Notes on a minibinder for a Motilibacter GNAT-family protein

The target is an acetyltransferase (GNAT) family protein from Motilibacter, possibly one domain of it.

Target sequence: MQTAPHPLLVEAAGLDDPAVAGLVRAAEDELRERYPEDDDLGPQVVALRWLLARRGDDPVGVVAVCPAGPGAGELKRMYVAAGARRTGVARALLVAAEDAARELGLRVLRLETGTRQPEAMALYEACGYDPIEGFGYWAGHPLSRCYEKSL

Starting binder, the first parent sequence: MTKNEKKQVELLIEVAALVQKIRDKANLPEYKAILPEQSRLASEFQKGQSEKDTKKSIKELENFIKRLKKLGQ

Here is the predicted structure of the unmutated complex.
Amino acid sequence: MQTAPHPLLVEAAGLDDPAVAGLVRAAEDELRERYPEDDDLGPQVVALRWLLARRGDDPVGVVAVCPAGPGAGELKRMYVAAGARRTGVARALLVAAEDAARELGLRVLRLETGTRQPEAMALYEACGYDPIEGFGYWAGHPLSRCYEKSL
Amino acid sequence: MTKNEKKQVELLIEVAALVQKIRDKANLPEYKAILPEQSRLASEFQKGQSEKDTKKSIKELENFIKRLKKLGQ
Repeated sequence: MQTAPHPLLVEAAGLDDPAVAGLVRAAEDELRERYPEDDDLGPQVVALRWLLARRGDDPVGVVAVCPAGPGAGELKRMYVAAGARRTGVARALLVAAEDAARELGLRVLRLETGTRQPEAMALYEACGYDPIEGFGYWAGHPLSRCYEKSL
Repeated sequence: MTKNEKKQVELLIEVAALVQKIRDKANLPEYKAILPEQSRLASEFQKGQSEKDTKKSIKELENFIKRLKKLGQ
């Protein structure tokens, strides 16, 4: 049986890239849908690096590596297009984000997700992230769950 | 990354820390330009950037940091 040669590639991209902007918009729309009781999505994302996953020419996922203090970064806007879920894209983005964070000189990556995203919590735990007390904007939010990994 | 690109990243990290200290004030008139300027300066960090543009961005970041320290006391 011959698999099609549609490699999954993750590379740095800018928010001005329409593929990145479109996936970020989709990520934000999904957050609003999952947490309709929240008034906002938190502070504007300001990234050191955006990462874009493509399968062939198709944009399938995005994540931002953002600063979170000396030696620490935060992942924001992790998103995989609905048609590409459970095909390894989120794990590939996470690996690439960890590599980018090391290149940027960060020694710790943190992230925040919510209890209505159990698939995300399971992924992070499987990839060696440990639960921690809340940090940042969402600290104390009852649905917020925070994780960190030493790089 | 080049030495100057590493410096640029360090300054962006310092900017983020300073902005977080004044984040609850971001809606006040004197702080309105802080977040858009942070976003613009972060966008100047790009793969393949020239050494000239890197040095220019470093100078802009250093000036912005001075302004942020003044605002945050």

Every structure here, and every verdict on binding, is computed; nothing has been measured.

Honestly, on prediction, the p.Lys47Gln mutant looks like a large step backward. Position 47 sits in a loop of the binder near its C-terminal end. In the parent sequence Lys47 holds no lasting contact with the target, and with Gln47 the model settles on no placement at all, so there are no new contacts to compare. The contacts leave the result unexplained. The plain chemical difference is that glutamine is polar but lacks lysine's positive charge, which may matter here. Lys47 stays.

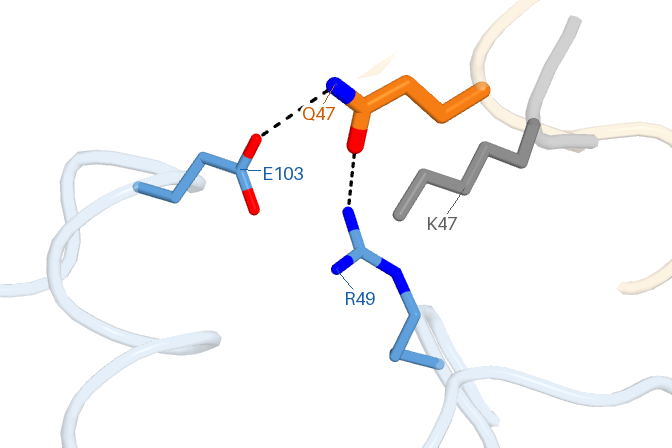
Close-up of p.Lys47Gln with the target's Arg49 and Glu103; the old side chain is gray, the new one orange and the target's residues blue. Only one of the repeated predictions is pictured each time, with dashes for its possible hydrogen bonds; the text follows the consensus of the predictions, so the two can differ.

annotation // p.Leu35Glu // probably a neutral change, as modelled. Residue 35 is on the binder's second helix, at the edge of the target loop that holds Pro43 and Gln44. Leu35 only grazes the target's Gln44; Glu35 grazes both Gln44 and Pro43. A light contact gives way to another light contact, which may be why swapping a greasy side chain for an acidic one costs and gains so little. The parent sequence is kept without the edit.

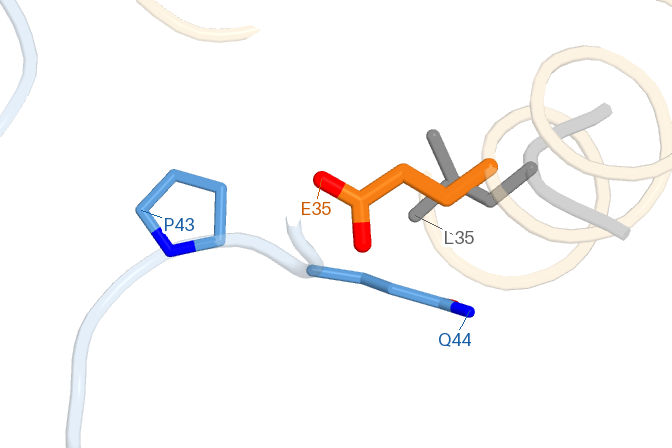
Close-up of p.Leu35Glu with the target's Pro43 and Gln44.

The predicted affinity of the p.Met1Leu + p.Leu35Tyr + p.Ser39Asn variant, set against the parent sequence, comes out behind. Met1, in the N-terminal loop, rests against the target's Glu103 and Leu104; Leu1 keeps only Leu104. On helix 2, Tyr35 gains a real contact with the target's Pro43, where Leu35 had just brushed Gln44. Further along that helix, Ser39 gives up its hydrogen bond to the target's Gln44, and Asn39 merely skims Val45 and Val46. The lost hydrogen bond and the thinner contact at position 1 may outweigh what tyrosine adds, but the three edits came together and cannot be separated. None is carried forward.

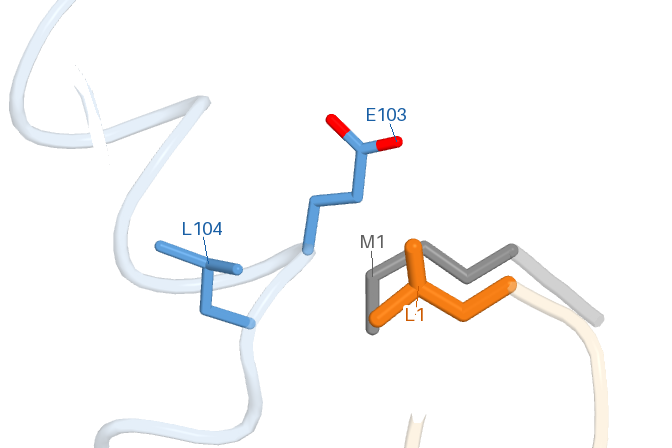
Close-up of p.Met1Leu with the target's Glu103 and Leu104.

Once the p.Asn27Lys + p.Ser43Arg variant is adopted, the binder is expected to bind the target more tightly. Residue 27 lies in the loop between the helices and touches nothing on the target, either as asparagine or as lysine. Residue 43 is on helix 2, where Ser43 made no steady contact; Arg43 reaches the target's Leu15 lightly. Arg43 also brings a positive charge near the target's acidic Asp16, a possible source of mild attraction. That is thin evidence for the gain, and the pair was not split. Both edits are carried forward into a new parent sequence.

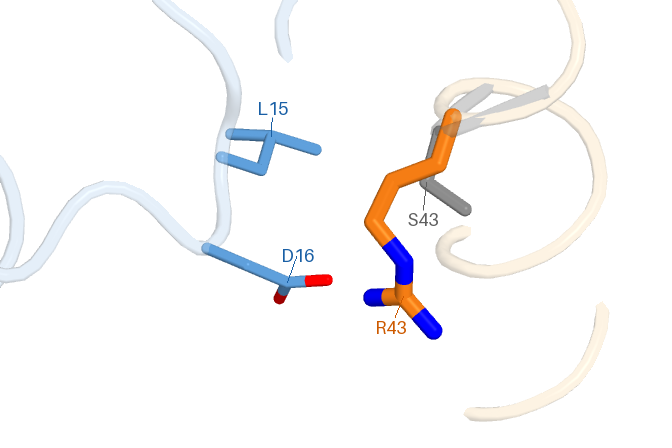
Close-up of p.Ser43Arg with the target's Leu15 and Asp16.

Evaluated p.Gln38Lys. This binder is predicted to bind far more weakly than the parent sequence. Gln38 is on helix 2 and lies against the target's Val46, a greasy loop residue. With Lys38 the model finds no placement it can commit to, so the new contacts are unknown. A likely reason is that a full positive charge is poorly suited to a spot beside valine, where neutral glutamine can sit more comfortably. Gln38 stays.

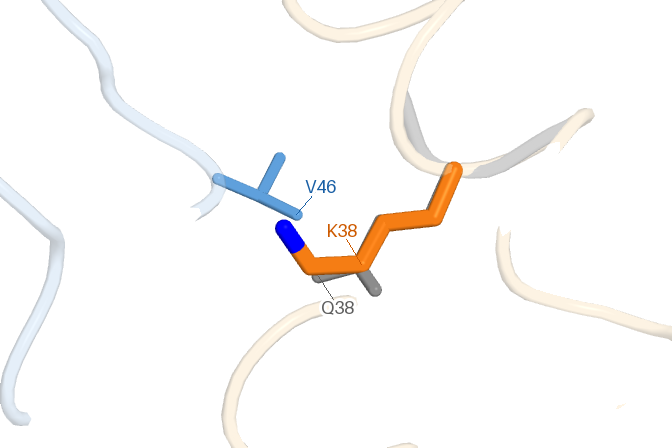
Close-up of p.Gln38Lys, with the variant laid onto the earlier design's pose, and the target's Val46.

Honestly, the p.Leu12Met + p.Ile13Val + p.Arg23Glu mutant looks like a large step backward in the computed ranking. All three positions are on helix 1. In the parent sequence, Leu12 packs against the target's Leu48, Ile13 lightly touches Pro67, Gly69, Pro70 and Leu106, and Arg23 lies along Pro43. The variant has no dependable placement to read contacts from. Methionine and valine are mild changes, both still greasy, while Arg23Glu reverses a charge; that makes the last a natural suspect, though nothing here isolates it. All three edits are dropped.

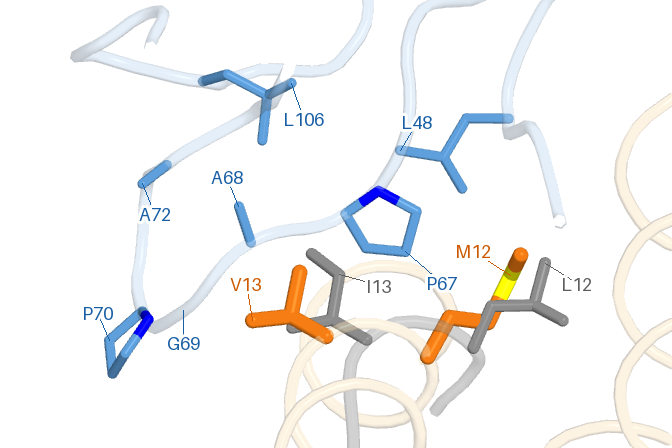
Close-up of p.Leu12Met and p.Ile13Val with the target's Leu48, Pro67, Ala68, Gly69, Pro70, Ala72 and Leu106.

annotation // p.Arg23Lys + p.Tyr31Lys + p.Leu35Met // probably a worse binder, going by the model. Arg23, on helix 1, packs on the target's Pro43, and Lys23 only skims it. On helix 2, Tyr31 lightly touches Pro43 and Gln44, while Lys31 touches neither. Met35 does better than Leu35 and packs properly on Gln44, and the unedited Met1 picks up Glu103. Those gains do not rescue the variant, perhaps because cover over the target's Pro43 is reduced at two positions. The three edits are not separated, and the parent sequence stands.

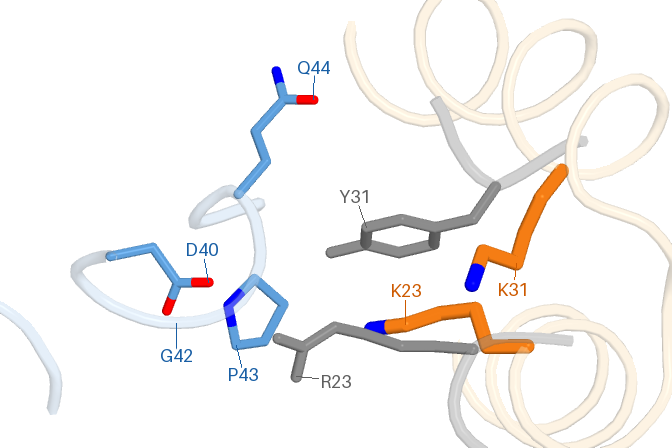
Close-up of p.Arg23Lys and p.Tyr31Lys with the target's Asp40, Gly42, Pro43 and Gln44.

The predicted affinity of the p.Ala16Gly variant, set against the parent sequence, comes out far behind. Ala16 is in the middle of helix 1 and packs on the target's Pro67. The only thing removed is a methyl group, yet the model no longer gives a placement it trusts. Glycine offers no side chain to lay on proline, and it also makes a helix more flexible; either could contribute. Ala16 stays.

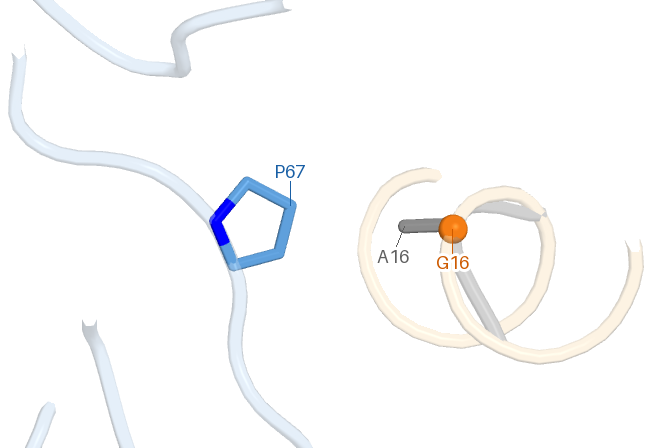
Close-up of p.Ala16Gly, with the variant laid onto the earlier design's pose, and the target's Pro67.

Once the p.Val9Thr + p.Leu12Asn + p.Ser39Pro variant is adopted, the binder is expected to bind the target much more loosely. On helix 1, Val9 packs on the target's Leu104 and Leu12 on its Leu48; on helix 2, Ser39 hydrogen-bonds to Gln44. The variant's own contacts cannot be read, since its placement is unsettled. Threonine and asparagine put polar groups where greasy ones met leucines, and proline tends to disrupt a helix. Any of these could do harm, and the trial does not say which did. The parent sequence is unchanged.

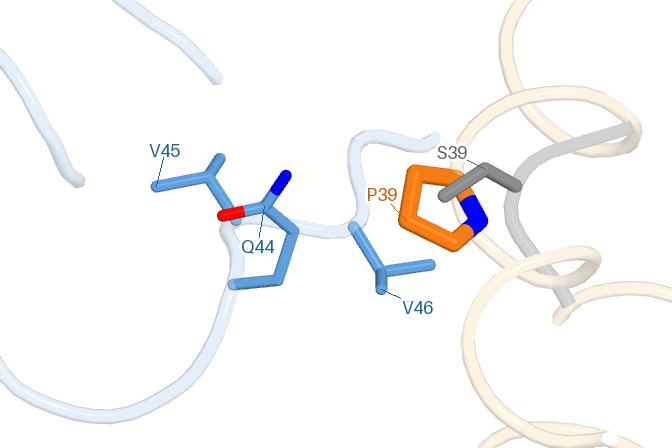
Close-up of p.Ser39Pro with the target's Gln44, Val45 and Val46.

Evaluated p.Ala16Ile + p.Tyr31Met + p.Gln38Leu. This binder is predicted to bind far more weakly than the parent sequence. Ala16 packs on the target's Pro67, Tyr31 brushes Pro43 and Gln44, and Gln38 lies against Val46. Each replacement is greasy, and two of them face greasy target residues, but the model reaches no firm placement. Isoleucine is much bulkier than alanine and may not fit against Pro67, though the other two edits could be at fault as well. None is kept.

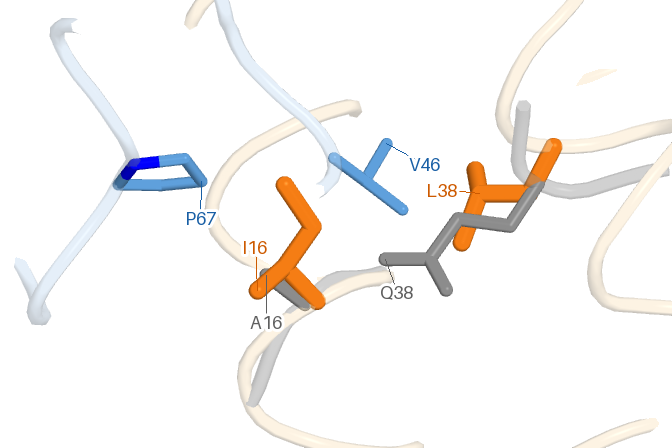
Close-up of p.Ala16Ile and p.Gln38Leu, with the variant laid onto the earlier design's pose, and the target's Val46 and Pro67.

Honestly, the p.Arg23Lys + p.Tyr31Met mutant looks like a step backward, as far as the prediction goes. Lys23 again only grazes the target's Pro43, where Arg23 packs on it. Met31 loses the light touches that Tyr31 makes on Pro43 and Gln44. The unedited Ser39 also loses its hydrogen bond to Gln44. The result fits a general loosening around the Pro43 and Gln44 loop, with the blame shared between two edits that were not tested apart. Arg23 and Tyr31 remain.

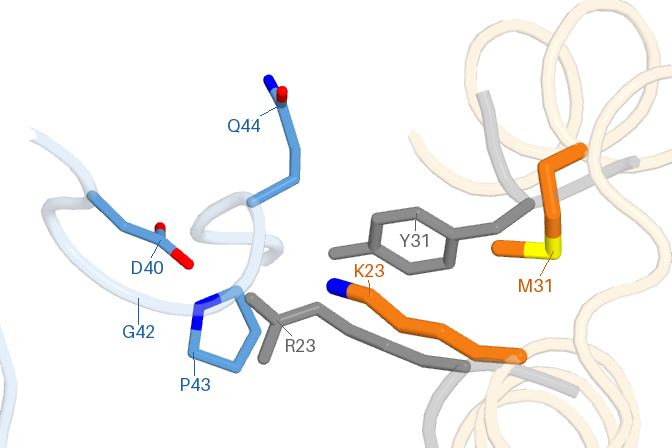
Close-up of p.Arg23Lys and p.Tyr31Met with the target's Asp40, Gly42, Pro43 and Gln44.

annotation // p.Ala16Val // probably a worse binder, by computation. Val16 still packs on the target's Pro67 and adds Val46, while the binder's Phe45 gains the target's Leu48. On contacts alone this should help, so they do not explain the drop. Size offers one possible reason: valine's extra bulk may be paid for by strain that a contact list does not show. Ala16 stays.

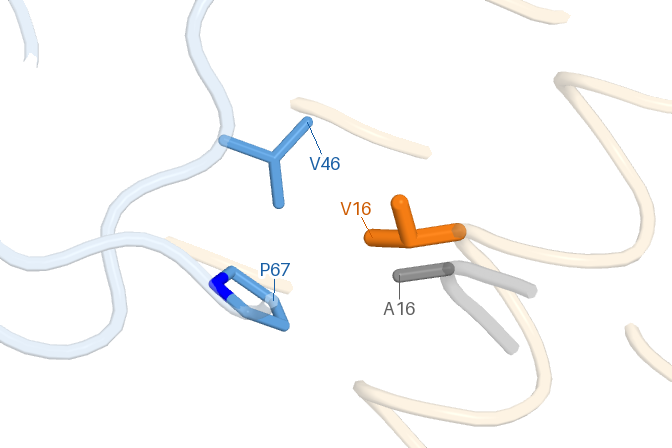
Close-up of p.Ala16Val with the target's Val46 and Pro67.

The predicted affinity of the p.Ala42Arg + p.Arg43Tyr variant, set against the parent sequence, comes out far behind. Both residues are on helix 2. Ala42 lightly touches the target's Val46 and Ala47, and Arg43 lightly touches Leu15. No reliable placement emerges for the variant. Arg42 would bring a charge toward two greasy residues, and Tyr43 removes a positive charge from the neighborhood of the target's Asp16. Both are plausible costs, and they are not told apart. The parent sequence keeps Ala42 and Arg43.

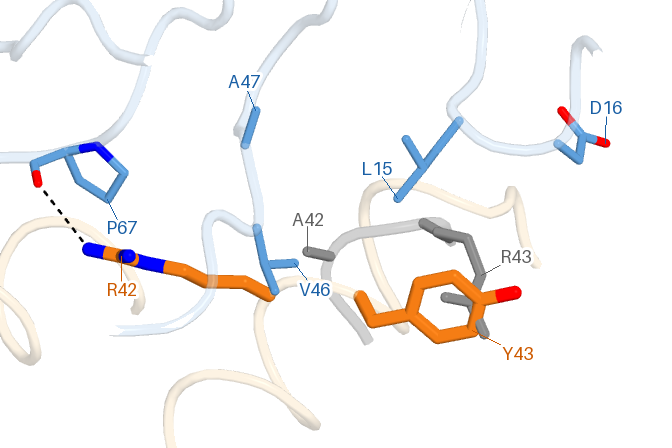
Close-up of p.Ala42Arg and p.Arg43Tyr with the target's Leu15, Asp16, Val46, Ala47 and Pro67.

Once the p.Arg23His variant is adopted, the binder is expected to bind the target more loosely. This is a single edit, so the effect belongs to position 23. Arg23 packs on the target's Pro43; His23 turns up against Tyr137 instead and leaves Pro43 behind. Two aromatic rings can pair well, but here that contact seems not to make up for the lost cover on the proline. Arg23 stays.

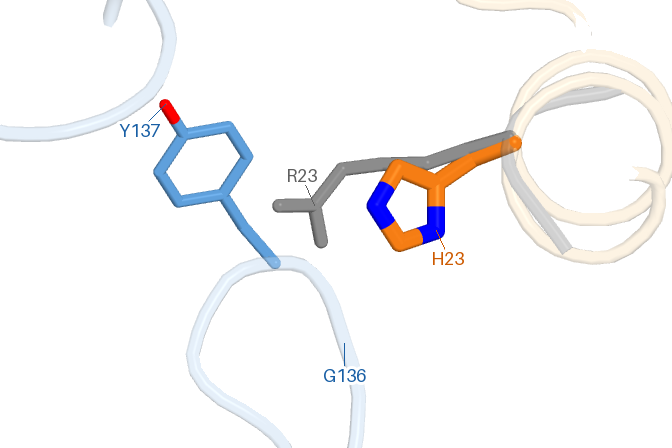
Close-up of p.Arg23His, with the old binder laid onto the new pose, and the target's Gly136 and Tyr137.

Evaluated p.Gln38Glu. This binder is predicted to bind more weakly than the parent sequence. Glu38 is nearly the same size as Gln38 and still packs on the target's Val46, so the listed contact is unchanged. What differs is the charge: a negative one now sits beside valine. Since Lys38 also fared badly, a charge of either sign may be unwelcome at this spot. Gln38 is retained.

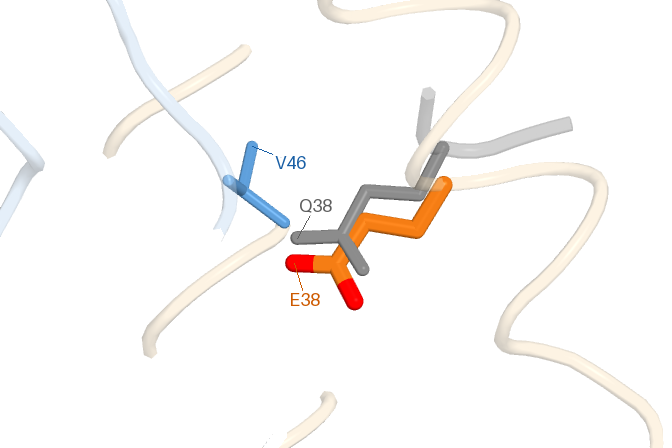
Close-up of p.Gln38Glu with the target's Val46.

Honestly, the p.Ala42Phe mutant looks like an improvement, in prediction. Ala42 barely reached the target's Val46 and Ala47. Phe42 packs on both and adds Leu48 and Pro67, and the binder's Phe45 gains Leu48 as well. The likely reason is simple: a large greasy ring covers a greasy patch that a methyl group left mostly open. As a single edit, it can take the credit. Phe42 is carried forward, alongside Lys27 and Arg43, in the new parent sequence.

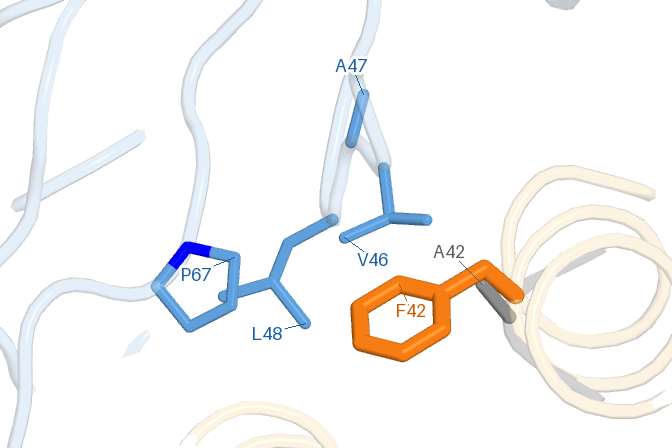
Close-up of p.Ala42Phe with the target's Val46, Ala47, Leu48 and Pro67.

annotation // p.Ala17Lys + p.Lys27Asn // probably a worse binder, on the modelled evidence. Residue 17 is on helix 1, and residue 27 is in the loop between the helices, where this edit restores the starting asparagine. Neither touches the target before or after. The changes appear elsewhere: Met1 gains the target's Glu103, Val9 gains Leu104 and Phe45 gains Arg49, while Ile13 loses Pro67 and Gly69 and Arg23 loses Pro43. The binder may have shifted, trading away useful contacts, but how either edit would cause that is unclear. Ala17 and Lys27 stay.

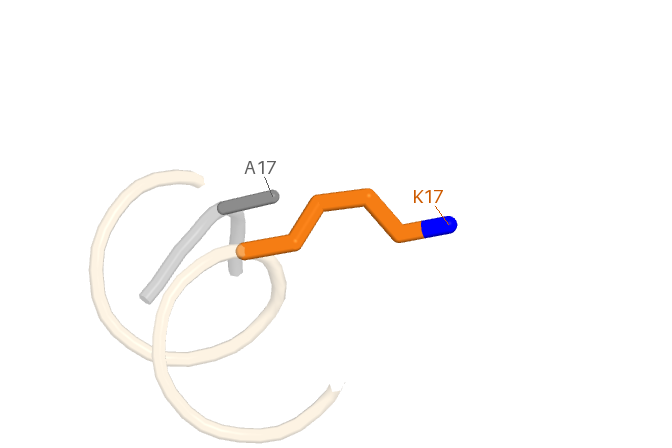
Close-up of p.Ala17Lys, where no target residue is close enough to be drawn.

The predicted affinity of the p.Arg23Ile + p.Ala33Glu + p.Leu35Glu variant, set against the parent sequence, comes out ahead. Ile23 keeps the packing on the target's Pro43 that Arg23 had. Glu33, on helix 2, touches nothing on the target, just like Ala33. Glu35 now packs on Gln44, which Leu35 only brushed, and the unedited Tyr31 gains a side-chain hydrogen bond to the backbone of Gln44. Firmer hold on the Pro43 and Gln44 loop may explain the gain. Leu35Glu alone was neutral in the starting binder, but the three edits are not separated here. All are carried forward.

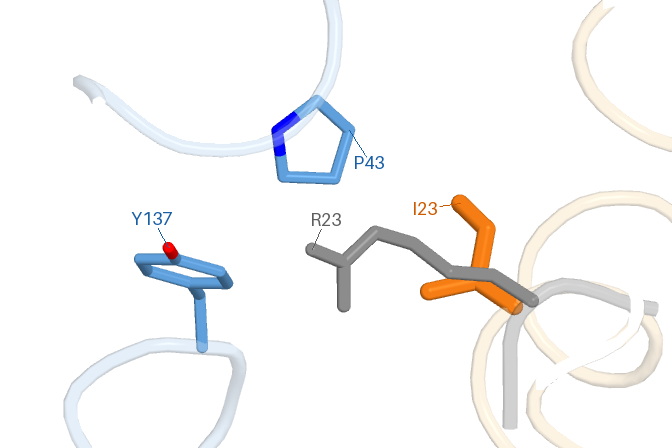
Close-up of p.Arg23Ile with the target's Pro43 and Tyr137.

Once the p.Gln38Arg + p.Arg43Tyr + p.Lys47Leu variant is adopted, the binder is expected to bind the target much more loosely. Arg38 still packs on the target's Val46 and adds a hydrogen bond to Gln44. Tyr43 packs on Asp16 and hydrogen-bonds to it, where Arg43 made only light contact. Leu47, however, loses the salt bridge that Lys47 forms with Asp16 in this parent sequence. Elsewhere Met1 gains Glu103, but Ile23 lets go of Pro43, and Tyr31 and Glu35 both lose Gln44. The lost salt bridge and the weaker hold on that loop may outweigh the new contacts, though the edits are not separated. The parent sequence stands.

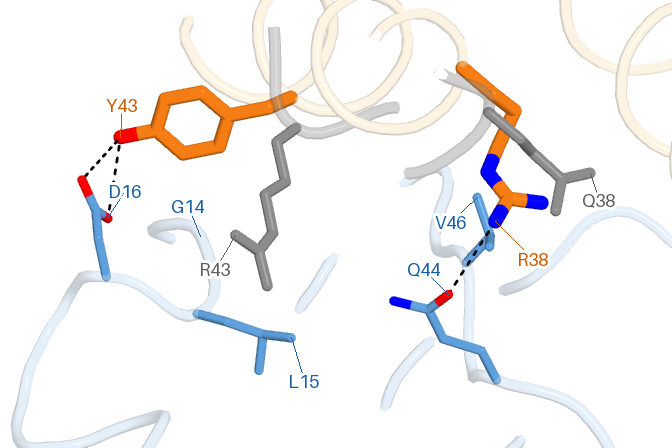
Close-up of p.Gln38Arg and p.Arg43Tyr with the target's Gly14, Leu15, Asp16, Gln44 and Val46.

The best design overall is therefore the parent sequence that carries p.Arg23Ile + p.Asn27Lys + p.Ala33Glu + p.Leu35Glu + p.Ala42Phe + p.Ser43Arg. It is predicted to bind far better than the starting binder.

Final binder: MTKNEKKQVELLIEVAALVQKIIDKAKLPEYKEIEPEQSRLFREFQKGQSEKDTKKSIKELENFIKRLKKLGQ

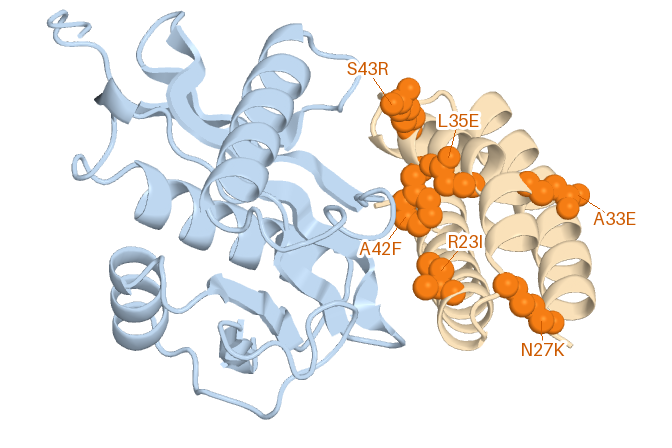
The whole final complex, with the target in pale blue, the binder in pale orange and the side chains that differ from the start as orange spheres.

What the predictions favor is a greasy core with selective polar contacts around it. The clearest lesson is at position 42, where a large aromatic side chain covers the target's Val46, Ala47, Leu48 and Pro67. Position 16, facing Pro67, favors alanine: glycine and valine each do worse alone, and isoleucine fails in company. Leu12 and Ile13 cover Leu48, Pro67 and Gly69, and Phe45 covers Leu48 and Leu104; polar replacements in this core look risky, though Leu12Asn was tried only alongside other edits.

Position 38, beside Val46, favors neutral glutamine. Glutamate and lysine each do worse alone, and arginine and leucine appear only in losing combinations. Position 47 favors lysine, which pairs with Asp16 in the final design; losing its charge to glutamine is costly even as a single edit. Arg43 may help near the same acid, but it was never tested alone.

Around Pro43 and Gln44, position 23 needs a side chain that stays on the proline. Isoleucine does so within a winning combination, while histidine alone leaves it and does worse. Tyr31 and Glu35 hold Gln44 in the final design, and replacing Tyr31 with lysine or methionine appears only in losing sets. The things to avoid are charges beside Val46, extra bulk at position 16 and edits that loosen the grip on Pro43. A new contact is not proof of a better binder: several variants gained contacts and were still predicted to do worse.